Variants of a minibinder against 5-carboxymethyl-2-hydroxymuconate isomerase

The target was 5-carboxymethyl-2-hydroxymuconate isomerase.

Target sequence: MPHIHLEYSDNIDTLEVKPMLLALNQALLDGQFVQSGNEVKSRAIRQSDFVIGVEGDAQAYLHAKVSLLSGRDEATKCAISSQLLKTLQQNFTAPQDLTVQICVEIIEMPKSSYSKLVLKA

Starting binder sequence: NHREYLRELRQLLRIAEQLLRQAHRGGAAPQTIRQLYAIIDRLFDRIMEAENQGRGPTAAQAQDNRRVAQRLRELLRLIRAAARENRRRRGHHQ

Computed backbone of the complex, before any changes:
Amino acid sequence: MPHIHLEYSDNIDTLEVKPMLLALNQALLDGQFVQSGNEVKSRAIRQSDFVIGVEGDAQAYLHAKVSLLSGRDEATKCAISSQLLKTLQQNFTAPQDLTVQICVEIIEMPKSSYSKLVLKA
Amino acid sequence: NHREYLRELRQLLRIAEQLLRQAHRGGAAPQTIRQLYAIIDRLFDRIMEAENQGRGPTAAQAQDNRRVAQRLRELLRLIRAAARENRRRRGHHQ
Repeated sequence: MPHIHLEYSDNIDTLEVKPMLLALNQALLDGQFVQSGNEVKSRAIRQSDFVIGVEGDAQAYLHAKVSLLSGRDEATKCAISSQLLKTLQQNFTAPQDLTVQICVEIIEMPKSSYSKLVLKA
Repeated sequence: NHREYLRELRQLLRIAEQLLRQAHRGGAAPQTIRQLYAIIDRLFDRIMEAENQGRGPTAAQAQDNRRVAQRLRELLRLIRAAARENRRRRGHHQ
């Protein structure tokens, strides 16, 4: 049940968001980190209010937060983080004259407090 | 029926967790460990679904359990092979 939250600064205007979200979901399936792509839910937030550093501007960011059920070892979490970082890099063209920082963060969700229900119509 | 399905899911989960511990101890390949985590996550998802809906499995769900059981047997063979190879490399000879 991975959840992916992609946040990006709004001075990135070259990002095709839904294709990127699909690529992130696909990367988890291709790496065999999930058994089915239907387990992955990804979403994005375009951030209009942001500051990077203290020296001025000409910077942008992509930040993927990946929430995973607890229990995976550090090597597996590092493999997920690295794969998604590569996916972001490969599916994104940096705007001219911007330095783009790309970060992936792994967040664990406790299994004991995670709830899910599937409704079918 | 629903109780038998939940019991089967919980049994598969216990087996997968035991295999994961064996895989770590025996130095199984990272790909084997990834697959065990993915199976455990899916089984946890299926248990939550079954507990909240209170009905027995569909034919597709029953087939999925059979595929998971088969996959766990395959992973056990890989785990055992890795444990034997790693013990041999450490120069443990009798």

All structures and effects reported here were predicted by computation, and none was measured.

1. The first candidate carried the swap Q53S in helix 2 of the binder, where the glutamine hydrogen-bonded to the backbone of target V118. Against the starting design, which served as the baseline, the predicted effect was neutral, and the swap was not kept. The shorter serine made no lasting contact with the target, which suggested that the lost hydrogen bond had contributed little.

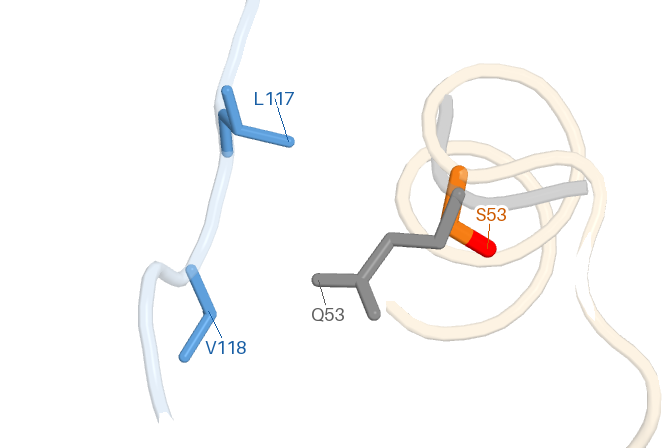
Q53S beside target L117 and V118, with the old side chain in gray, the new one in orange and the target residues in blue. Dashes in these pictures mark polar contacts in a single prediction; the description keeps to bonds found in a majority of the models.

2. I33L + R34K + Y37F changed three positions in helix 2. I33 grazed target D73 and T76, R34 lay against target F33, and Y37 rested on target G71, R72, D73 and T76 while hydrogen-bonding to the D73 backbone. This candidate was a poorer predicted binder and was dropped. It could not be placed reliably on the target. Loss of the tyrosine hydroxyl was one plausible cause, but the three swaps could not be judged separately.

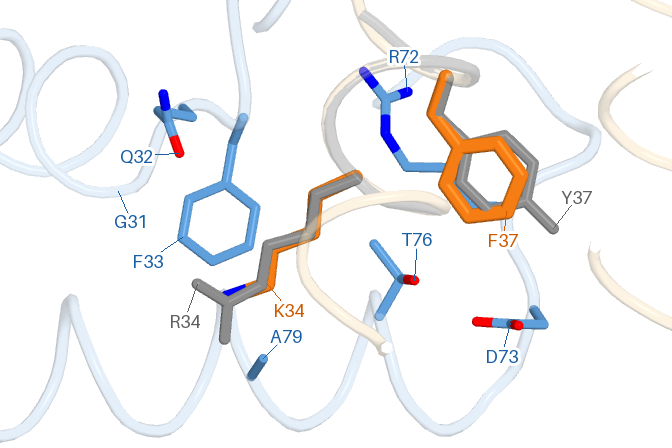
Y37F and R34K, overlaid on the baseline pose, near target F33, R72, D73 and T76.

3. I39L replaced a helix 2 isoleucine that touched target Q35. Predicted binding was essentially unchanged, and the baseline stood. Leucine met the same glutamine, so this contact appeared to accept either branching pattern in a hydrophobic side chain of this size.

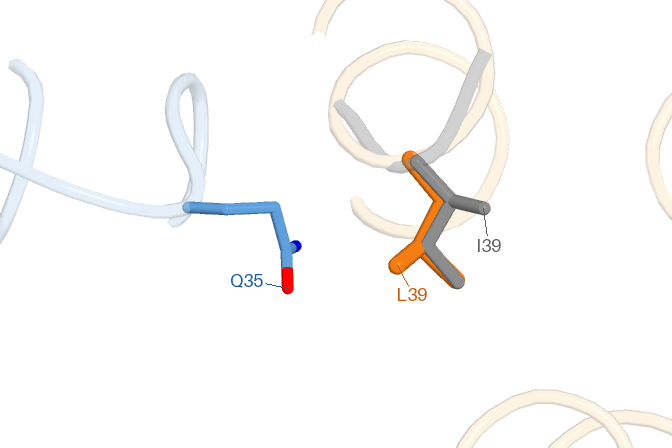
I39L next to target Q35.

4. Farther along helix 2, M48I altered a methionine that lay against target M1 and Y114. The swap was expected to reduce affinity and was not retained. No dependable binding pose emerged. Isoleucine is shorter than methionine and branches close to the backbone, so it may have lacked the reach and flexibility suited to this position.

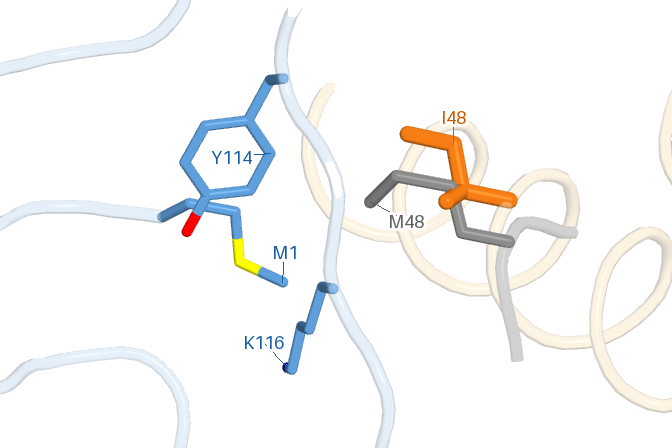
M48I with target M1, Y114 and K116.

5. Y37T exchanged the binder tyrosine that covered target G71, R72, D73 and T76 and bonded to the D73 backbone. The predicted effect was negative, and the tyrosine stayed. The position of this candidate on the target was uncertain. Threonine also carries a hydroxyl, but it was probably too short to reach the same backbone or to cover the target loop as the ring had.

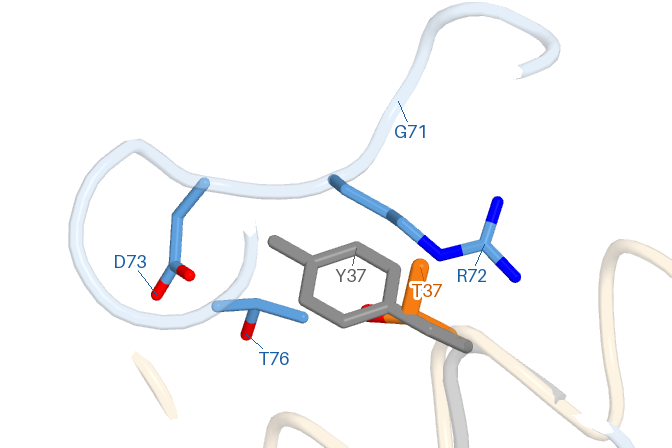
Y37T among target G71, R72, D73 and T76.

6. Q35D + A38M + Q53K lay entirely within helix 2. Binder Q35 only brushed target Q32 and Q35, A38 sat against target V34 and Q35, and Q53 bonded to the backbone of target V118. The combination gave a poorer predicted binder and was set aside. With no reliable pose, the cause remained open. Methionine may have been too large for the space occupied by alanine, although either new charge could also have contributed.

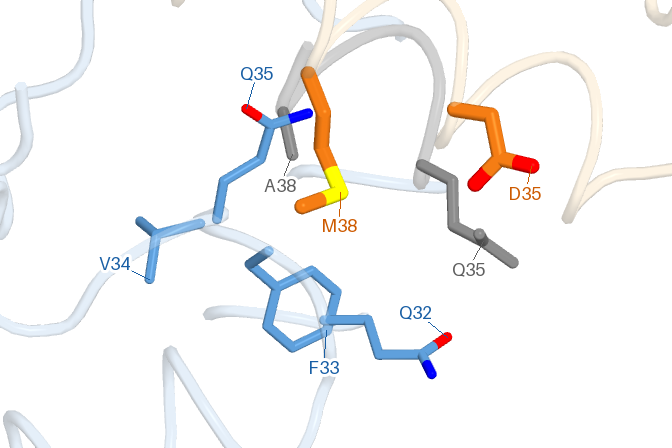
A38M and Q35D facing target Q32, F33, V34 and Q35.

7. R34Y placed an aromatic ring in helix 2 where the arginine had leaned on target F33. The predicted effect was strongly positive, and this candidate became the baseline. Y34 kept the contact with F33 and also reached T76 and A79 in a target helix. The broad, uncharged ring probably suited this largely nonpolar patch better than a flexible, charged chain, and it joined a loop and a helix of the target in one packed surface.

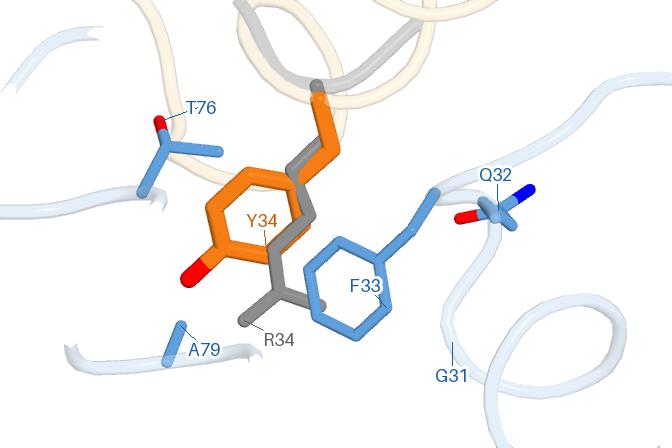
R34Y with target F33, T76 and A79.

8. Y37Q + F44Q + M48W spanned the middle of helix 2. Y37 lay on target G71, R72, D73 and T76, F44 on target L69 and K111, and M48 on target M1, Y114 and K116. Together the swaps were expected to reduce affinity, and none was kept. Q37 hydrogen-bonded to target T76 and the D73 backbone but covered less of the loop, Q44 had no stable partner, and W48 met target M1, L69 and Y114. Removing two aromatic rings may have outweighed the new contacts here and elsewhere along the helix, though no single swap could be blamed.

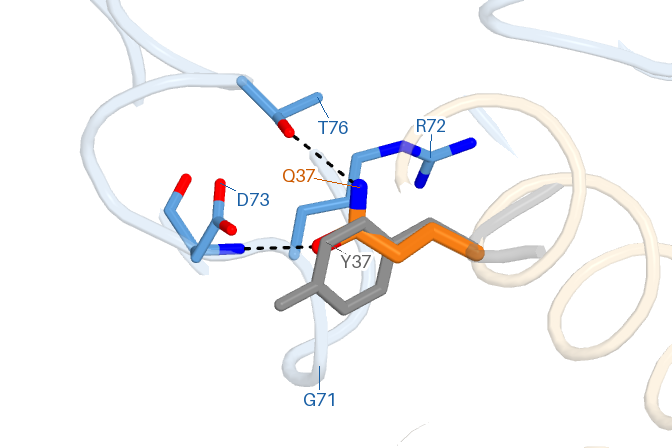
Y37Q beside target G71, R72, D73 and T76.

9. M48R put a positive charge in place of the binder methionine that touched target M1, Y114 and K116. The result was a better predicted binder, which became the baseline with both R34Y and M48R. R48 stayed against target Y114 and hydrogen-bonded to the backbones of K111 and Y114. Nearby, binder D41 gained a salt bridge to target K111 but lost its bond to the M1 backbone, and binder F44 and D45 made new contacts with target Y114. Arginine probably helped by keeping a long, flexible chain while adding donors for exposed backbone carbonyls.

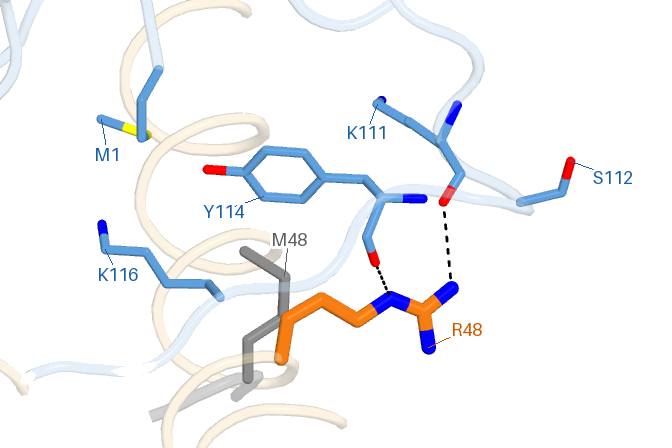
M48R with target M1, K111, Y114 and K116.

10. D41F replaced a helix 2 aspartate that touched target L69 and formed salt bridges with target R72 and K111. It was expected to reduce affinity sharply and was discarded. The complex could not be modelled with confidence. A small acid appeared well matched to a site between two basic residues, whereas phenylalanine added bulk and could pair with neither charge.

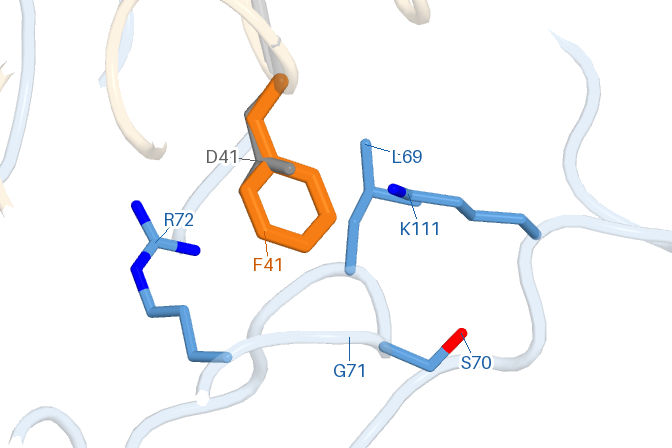
D41F, overlaid on the baseline pose, near target L69, R72 and K111.

11. R42H changed the adjacent binder residue, which lay against target Q35 and formed a salt bridge with target E39. Little difference in binding was predicted, so the arginine remained. Histidine preserved the Q35 contact and hydrogen-bonded to E39, while binder A38 lost contact with target Q35. A polar partner for E39 thus seemed about as useful as a full positive charge.

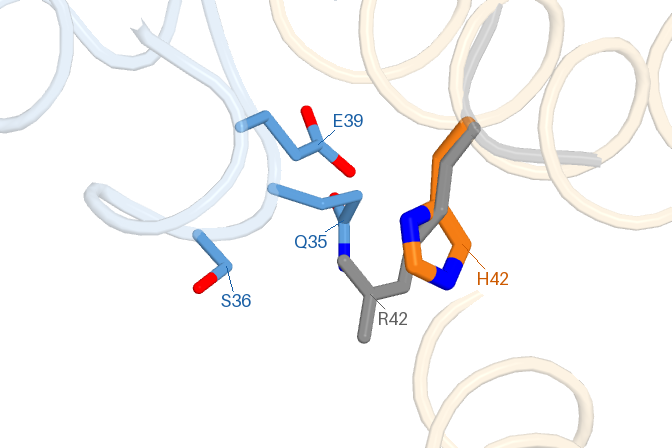
R42H facing target Q35, S36 and E39.

12. Y34I + E49I + Q53I introduced three isoleucines into helix 2. Y34 had spanned target F33, T76 and A79, E49 touched target V118, and Q53 now only skimmed target L117. This was a much poorer predicted binder, and the baseline was retained. I34 reached only target F33, whereas I49 met target K116 and V118 and I53 settled against L117. The lost contacts with T76 and A79 were the likeliest cause, in line with candidate 7, although Y34I was not tested alone.

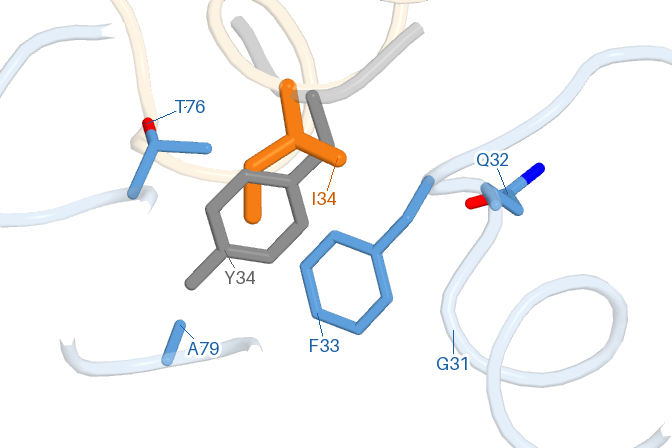
Y34I with target F33, T76 and A79.

13. D45P altered a helix 2 aspartate that lay against target M1, Y114 and K116, with a hydrogen bond to Y114 and a salt bridge to K116. The predicted effect was strongly negative, and the swap was rejected. Proline still touched M1 and Y114 but made neither polar interaction, and binder D41 and R48 both lost their bonds to target K111. Because proline has no backbone amide hydrogen, it may have distorted the helix and disturbed its neighbors, apart from any effect of removing the charge.

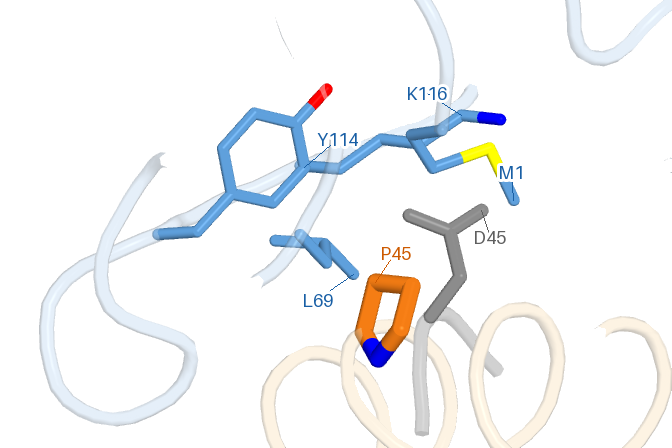
D45P among target M1, L69, Y114 and K116.

14. I33Y enlarged a helix 2 residue that made only glancing contact with target D73 and T76. Predicted affinity fell steeply, and isoleucine was kept. No trustworthy pose was obtained, and the slight original contacts did not explain so large an effect. The ring may have crowded the region where binder Y34 and Y37 met the target.

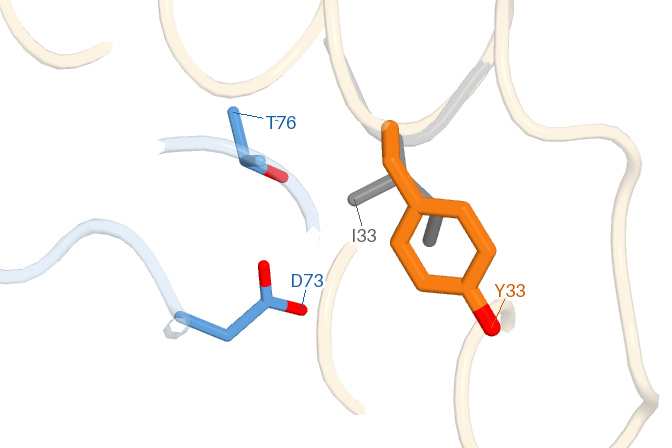
I33Y, overlaid on the baseline pose, beside target D73 and T76.

15. E49H exchanged the helix 2 glutamate that rested on target V118. The predicted effect was neutral, and the swap was not carried forward. Histidine touched target K116, L117 and V118 and hydrogen-bonded to the V118 backbone. These added contacts brought no evident benefit, perhaps because they lay at the edge of the interface, near the end of the target chain.

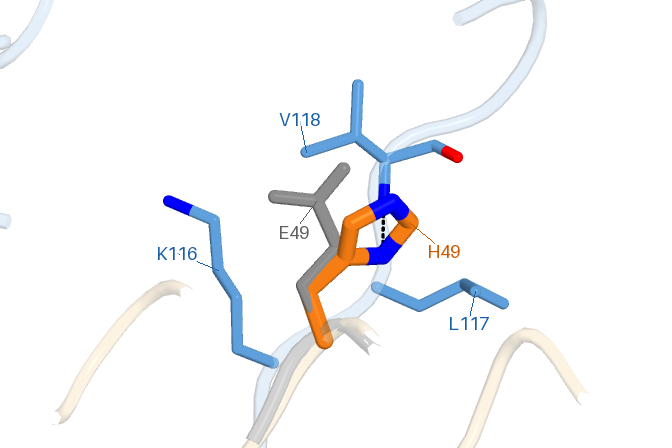
E49H alongside target K116, L117 and V118.

16. Y34R restored the starting arginine in place of the binder tyrosine that contacted target F33, T76 and A79. The candidate was a far poorer predicted binder, so Y34 stayed. It had no well-defined placement on the target. The result mirrored candidate 7 and suggested that packing by the ring remained important with R48 present.

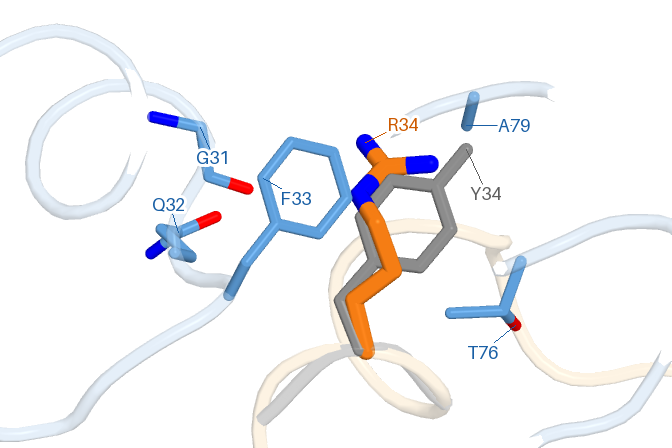
Y34R, overlaid on the baseline pose, near target F33, T76 and A79.

17. N52Q lengthened a side chain late in helix 2 that hydrogen-bonded to the backbone of target K116. This swap was expected to reduce affinity and was not adopted. Glutamine lost the bond and merely grazed target K116 and L117. Both residues end in an amide, so the extra methylene group probably moved it out of bonding position.

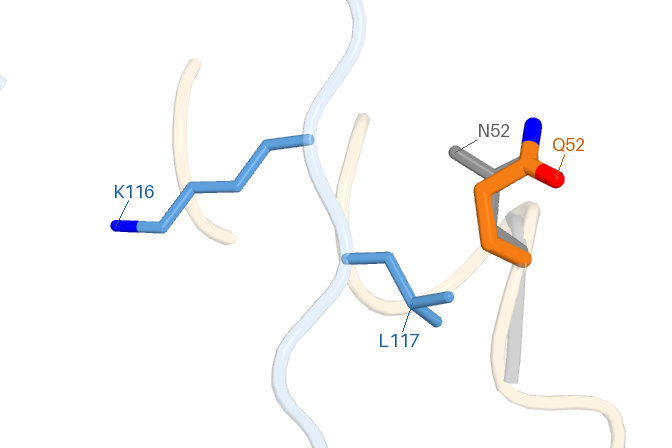
N52Q next to target K116 and L117.

18. D45L + R48M + R71Q combined two swaps in helix 2 with one in helix 3. D45 had touched target M1 and bonded to Y114 and K116, R48 had bonded to the backbones of target K111 and Y114, and R71 had lightly brushed target Q32. The set was expected to enhance affinity and became the baseline. L45 nestled among target M1, L69, Y114 and K116, M48 lay against target S115 and K116, and Q71 just reached target Q35. Binder Y37 and F44 regained contact with target G71 and L69, respectively, and binder R67 bonded to target Q35, while binder N52 lost its backbone bond. Hydrophobic packing by leucine may have more than replaced the lost polar bonds, but the gain could be assigned only to the three swaps together.

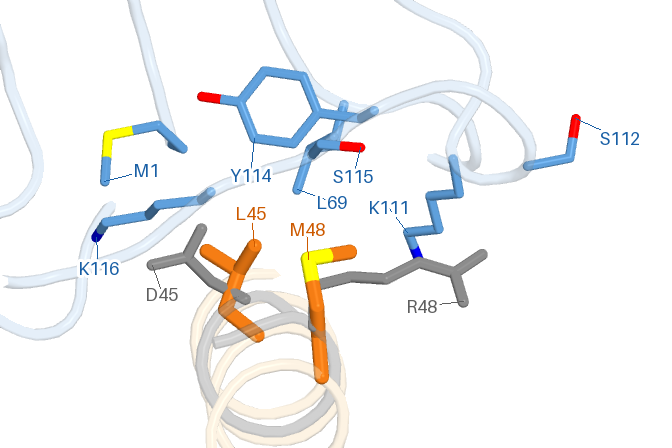
D45L and R48M with target M1, L69, Y114, S115 and K116.

Candidate 18 was the best design overall, a far better predicted binder than the starting design, with a confidently modelled interface. Because position 48 had returned to methionine, it differed from the start by R34Y + D45L + R71Q.

Final binder sequence: NHREYLRELRQLLRIAEQLLRQAHRGGAAPQTIYQLYAIIDRLFLRIMEAENQGRGPTAAQAQDNRRVAQQLRELLRLIRAAARENRRRRGHHQ

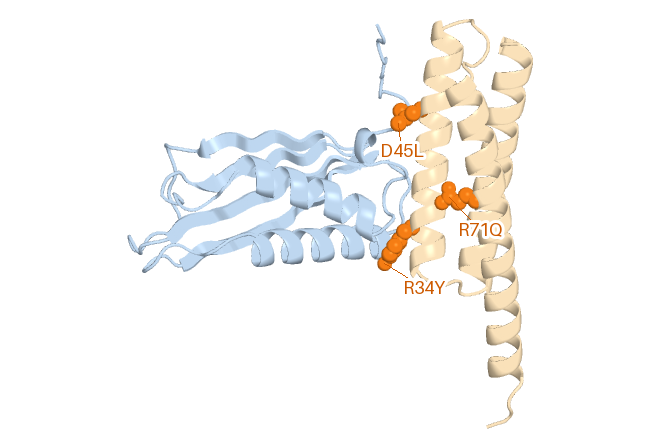
The whole final complex, with the target in pale blue, the binder in pale orange and the side chains that differ from the start as orange spheres.

Taken together, the predictions favored an interface carried by binder helix 2. The clearest preferences were a tyrosine at position 34 to span target F33, T76 and A79, a tyrosine at 37 to cover the target loop from G71 to D73 and bond to its backbone, and an aspartate at 41 between target R72 and K111. The best design also kept alanine at 38 against target V34 and phenylalanine at 44 against target L69 and K111, although neither position was varied alone.

Near target M1, Y114 and K116, the predictions favored a long, flexible side chain at binder position 48. Arginine was preferred alongside binder D45, but leucine at 45 with methionine at 48, accompanied by R71Q, did better still. Asparagine was preferred to glutamine at 52, though its hydrogen bond was absent from the final model. Binder positions 39, 42, 49 and 53 tolerated the single swaps tried without gaining from them. The predictions argued against removing either tyrosine, placing a bulky ring at 33 or 41, shortening position 48 to isoleucine, or interrupting the helix with proline at 45.